Nanobody edits against a glycoside hydrolase family 19 catalytic domain-containing protein

Target sequence: MPITEQQLLQVLPKARTVAGIFLPALNRAMVRWKIDSRLRAAAFLAQIGHESGQLRVLVENLNYSADALVRTWPSRFTAETAPAYARQPEKIGNRVYSGRMGNGPESSGDGWRYRGRGLIQLTGRDNYRAAGAALGLPLEDRPELLEQAEHAALSAAWWWANHGLNELADAGRIQDIGSIINTGKPGRVPHGAAERKALYDIAVRVLA

Starting nanobody, numbered sequentially along the chain: EVQLVESGGGLVQAGGSLRLSCVASGIDIEHIIMAWYRQPPGNERDWVATIVGVDTAYADSVKGRFTVSRDNAKNTLYLQMNSLEPEDTATYYCWDALFDIWGQGTLVTVSS

All structures and outcomes here are computed predictions, not measurements.

The first mutant has tyrosine in place of Asp55 in the binder's CDR2. It looks like a far worse binder than the starting design in the prediction. Asp55 rests against target Ile21 and hydrogen-bonds to the backbone of target Ala149, whereas the mutant cannot be placed reliably. A bulky, uncharged ring may suit this spot poorly.

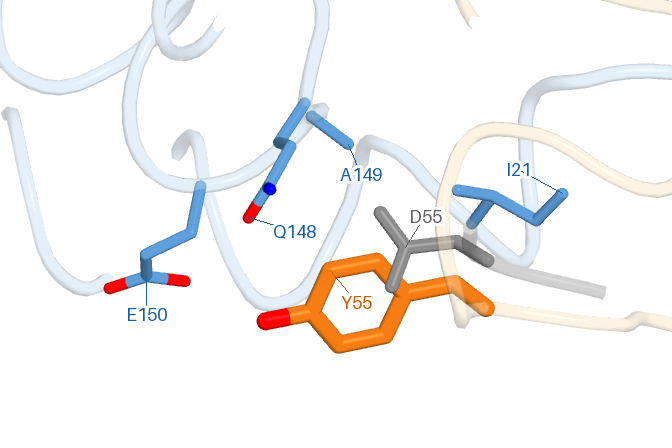
Tyrosine in place of Asp55 near target Ile21 and Ala149, with the old side chain gray, the new one orange and target residues blue. Only one of the repeated predictions is pictured each time, with dashes for its possible hydrogen bonds; some don't hold up in repeat predictions, and the text doesn't count them.

Next is lysine in place of Glu30 in CDR1. All told, this mutant is predicted to bind more weakly than the working design, still the starting sequence. Glu30 only grazes target Glu147, and the mutant's position is uncertain, so the contacts do not explain the loss.

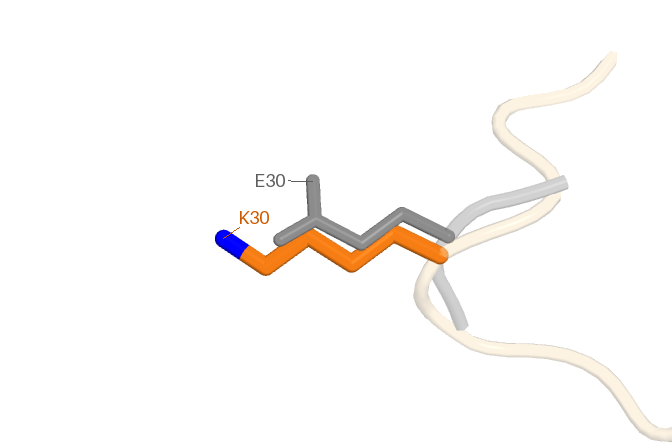
Lysine in place of Glu30, with no target residue close enough to be drawn.

With lysine in place of Gly53 in CDR2, the binder appears to roughly match the working design in the model. Glycine hardly reaches target Glu147, while lysine forms a salt bridge with it and touches target Gln148. The cost of ordering a flexible side chain may offset these gains. Gly53 stays.

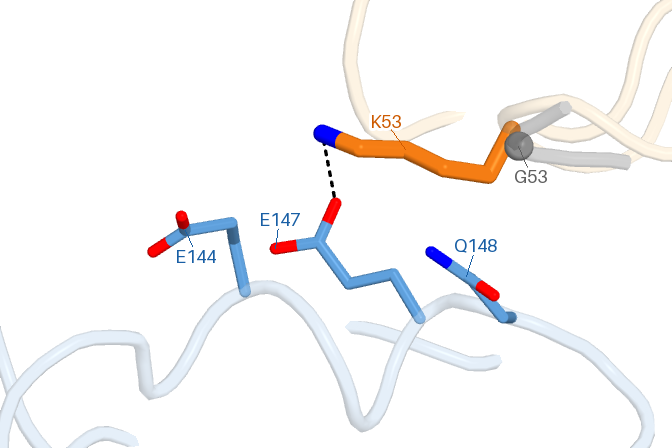
Lysine in place of Gly53, near target Glu144, Glu147 and Gln148.

Given valine in place of Ile33 in CDR1, the mutant is expected to fall far short of the working design in binding. Ile33 lies against target Val18 and Arg56, and no dependable arrangement emerges with valine. Losing even one carbon probably spoils a close fit.

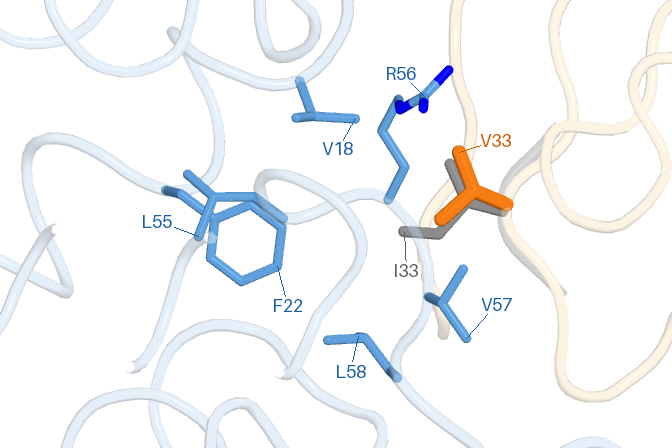
Valine in place of Ile33, near target Val18, Arg56 and Leu58.

The mutant with phenylalanine in place of His31 in CDR1 looks like a much worse binder in the prediction. His31 touches target Val59 and hydrogen-bonds to target Glu147. The mutant's placement is unreliable, plausibly because phenylalanine offers a ring without the nitrogen needed for that bond.

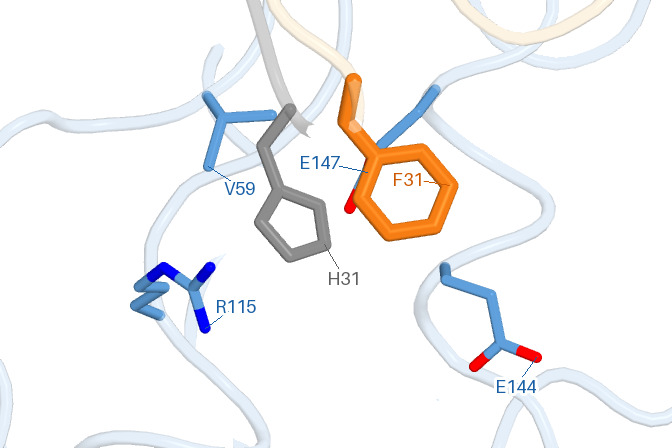
Phenylalanine in place of His31, laid onto the earlier design's pose near target Val59 and Glu147.

The next edit is glutamate in place of Phe99 in CDR3. Overall, the mutant is predicted to bind more strongly, and it becomes the working design. Both side chains only brush target Asn61, and binder Ala97 loses contact with target Arg56, so the contacts offer no clear reason. A polar group may simply suit this edge better than a greasy ring.

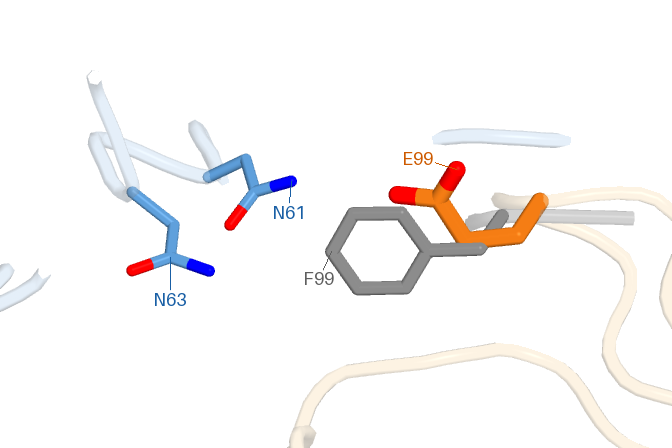
Glutamate in place of Phe99, near target Asn61 and Asn63.

With glutamine in place of Leu98 in CDR3, the binder appears to far outbind the working design in the model. Leucine touches target Val57 and Asn61; glutamine keeps only Val57, while binder Ile33 gains contact with target Leu58. The polar side chain may let the nanobody settle more snugly. Gln98 is carried forward with Glu99.

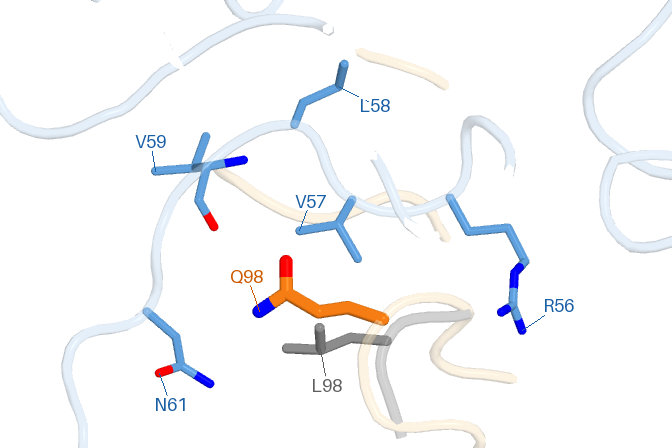
Glutamine in place of Leu98, near target Val57, Leu58 and Asn61.

Given aspartate in place of Ala57 in CDR2, the mutant is expected to surpass the working design in binding, and the edit is kept. Aspartate retains alanine's contact with target Ile21 and adds target Gly20. Binder Tyr37 recovers a hydrogen bond to target Thr17 and binder Thr50 regains Ile21, though binder Trp47 leaves Thr17. A short polar side chain seems to help seat the binder on this helix.

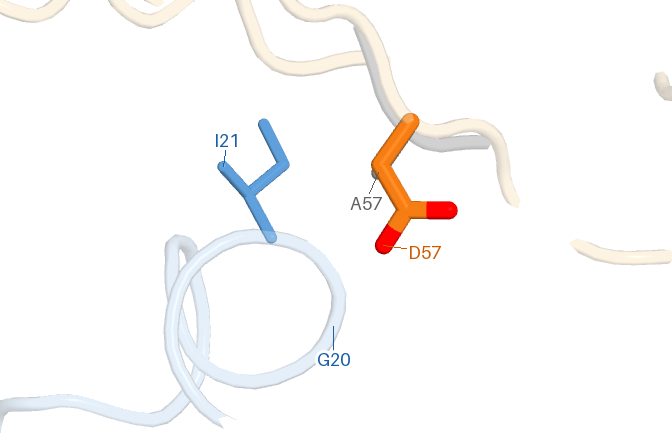
Aspartate in place of Ala57, beside target Gly20 and Ile21.

The mutant with glutamine in place of Thr50 in CDR2 looks like a far worse predicted binder than the working design. Thr50 hydrogen-bonds to the backbone of target Thr17 and nestles against that residue and target Ile21. The mutant has no trustworthy placement; glutamine is probably too long for so close an approach.

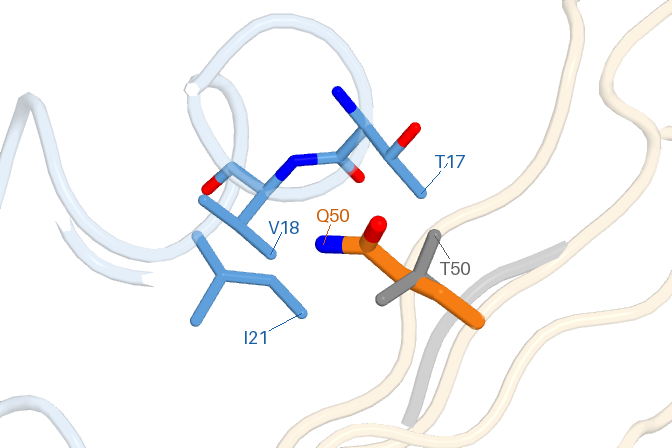
Glutamine in place of Thr50, laid onto the earlier design's pose near target Thr17, Val18 and Ile21.

Next comes isoleucine in place of the binder's Asp57. On balance, this mutant is predicted to bind more weakly. Isoleucine still touches target Gly20 and Ile21, but binder Tyr37 loses its hydrogen bond to target Thr17, and binder Thr50 loses packing against Thr17 and Ile21. Binder Trp47 returns to Thr17. The branched hydrophobic group seems to unsettle its neighbors.

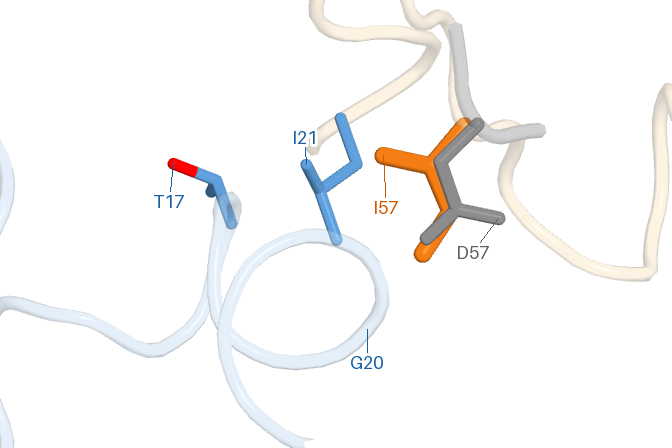
Isoleucine in place of Asp57, near target Thr17, Gly20 and Ile21.

With tyrosine in place of Val52 in CDR2, the binder appears to underperform the working design by a wide margin in the model. Valine sits against target Ile21 and Phe22. Tyrosine keeps Phe22 and reaches target Leu58, Glu147 and Gln148, but gives up Ile21, suggesting that the ring is too large for valine's niche.

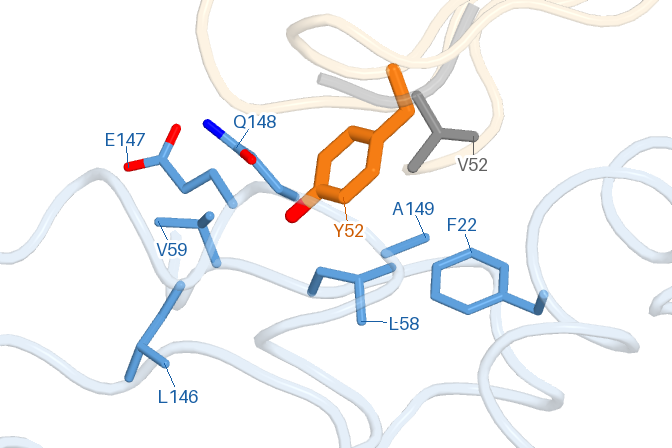
Tyrosine in place of Val52, near target Phe22, Leu58, Glu147 and Gln148.

Given lysine in place of the binder's His31, binding is expected to fall far below that of the working design. Lysine trades histidine's hydrogen bond to target Glu147 for a salt bridge, but loses target Val59 and brings positive charge close to target Arg115 and Arg117. Repulsion and lost packing likely outweigh the new charge pair.

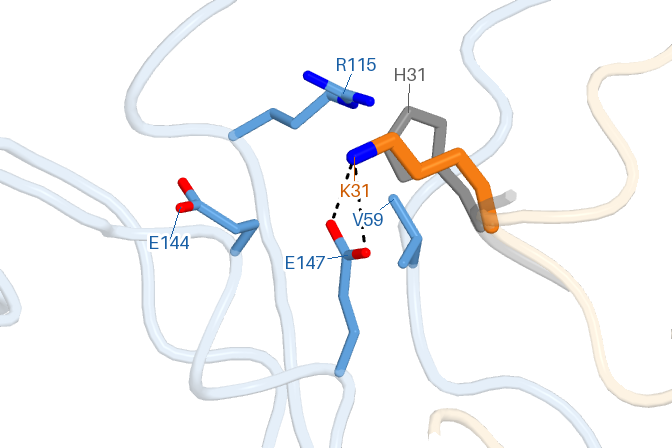
Lysine in place of His31, near target Val59, Arg115 and Glu147.

The mutant with leucine in place of the binder's Ile33 looks like a much poorer binder in the prediction. Ile33 now touches target Val18, Arg56 and Leu58, while the mutant cannot be positioned with any certainty. Leucine is the same size but branches differently, so this result and valine's suggest that both shape and size matter.

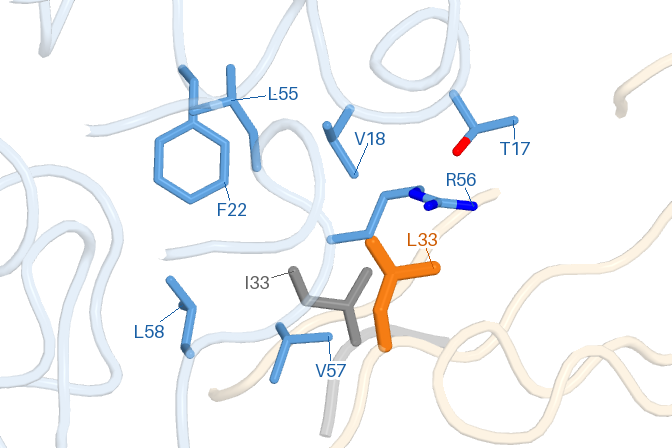
Leucine in place of Ile33, near target Val18, Arg56 and Leu58.

The next mutant carries phenylalanine in place of the binder's Asp57. All told, it is predicted to bind far more weakly. The ring keeps target Ile21 but loses Gly20. Binder Thr50 loses its hydrogen bond and packing with target Thr17, and binder Val52 leaves target Phe22. New hydrogen bonds, from binder His31 to target Arg115 and a backbone one between binder Ala97 and target Arg56, apparently cannot compensate. As with isoleucine, hydrophobic bulk seems to disturb the hold on the helix.

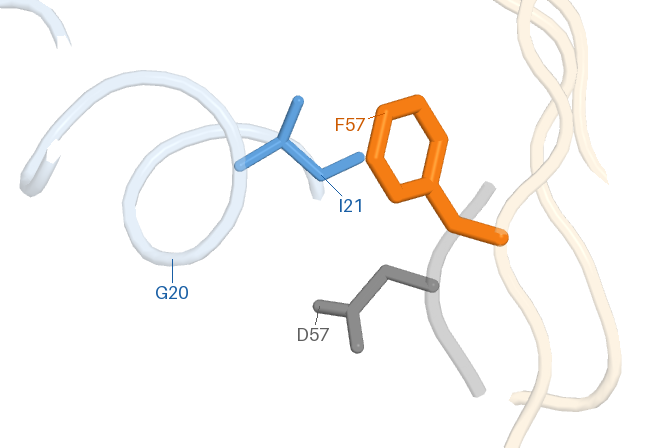
Phenylalanine in place of Asp57, beside target Gly20 and Ile21.

With methionine in place of Asp55, the binder appears to lag far behind the working design in the model. Both residues touch only target Ile21 at this stage. Binder Val52 gains target Ala149, and binder Val54 gains a backbone hydrogen bond with target Gln148, so the contacts do not explain the drop. As with tyrosine, the missing charge may matter.

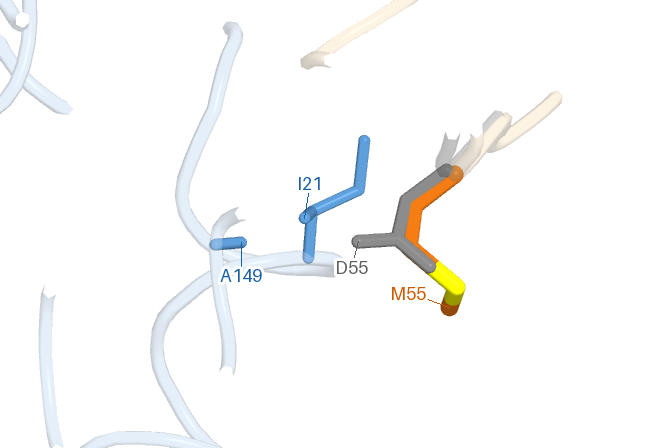
Methionine in place of Asp55, near target Ile21 and Ala149.

Given leucine in place of the binder's Val52, the mutant is expected to fall far short of the working design in binding. Leucine keeps target Ile21 and Phe22 and adds target Leu58 and Ala149, but binder Ile33 loses Leu58. Like tyrosine, it probably overfills the space, here at a neighbor's expense.

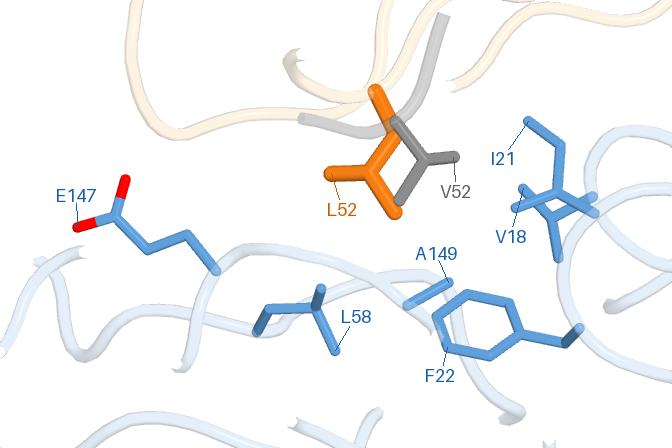
Leucine in place of Val52, near target Ile21, Phe22, Leu58 and Ala149.

The mutant with arginine in place of the binder's Asp55 looks like neither a better nor a worse predicted binder than the working design. Arginine keeps target Ile21 and forms a salt bridge with target Glu150, while binder Val54 gains a backbone hydrogen bond with target Gln148. The site seems to accept either charge better than tyrosine or methionine. Asp55 stays.

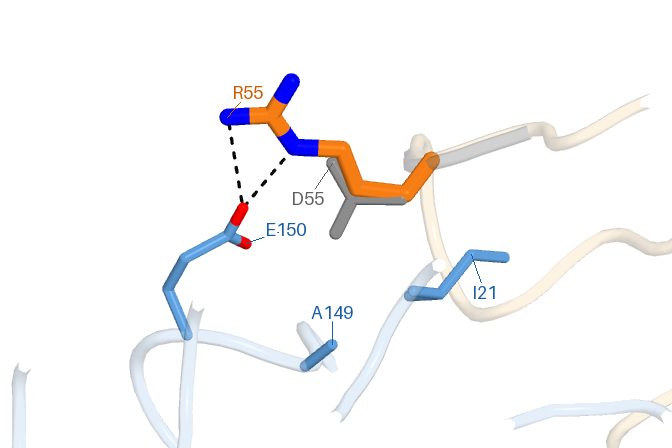
Arginine in place of Asp55, near target Ile21, Ala149 and Glu150.

The best design overall combines Asp57, Gln98 and Glu99 and is predicted to bind far better than the start. Its interface is modelled with confidence, and binder Glu99 now hydrogen-bonds to target Asn61.

Final sequence: EVQLVESGGGLVQAGGSLRLSCVASGIDIEHIIMAWYRQPPGNERDWVATIVGVDTDYADSVKGRFTVSRDNAKNTLYLQMNSLEPEDTATYYCWDAQEDIWGQGTLVTVSS

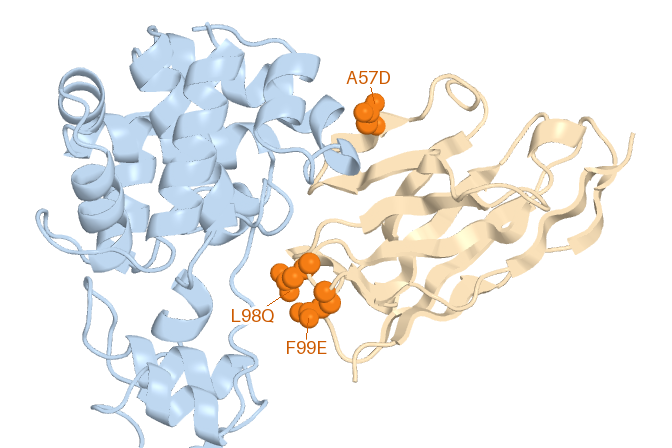
The whole final complex, with the target pale blue, the binder pale orange and side chains that differ from the start as orange spheres.

The predictions favor a closely fitted core: binder Ile33 against target Val18, Arg56 and Leu58, compact Val52 against target Ile21 and Phe22, and short Thr50 bonded to the backbone of target Thr17, with binder Tyr37 also bonding to Thr17. At binder position 31 they favor histidine, which touches target Val59 and bonds to Glu147 without setting a fixed positive charge beside Arg115 and Arg117.

Around that core, they favor polar binder residues: aspartate at 57, glutamine at 98, glutamate at 99, and aspartate or arginine at 55, with Glu30 retained. They disfavor lengthening binder positions 50 or 52, reshaping 33, and placing hydrophobic bulk at 55 or 57. Extra contacts and new salt bridges are not enough on their own to improve predicted binding.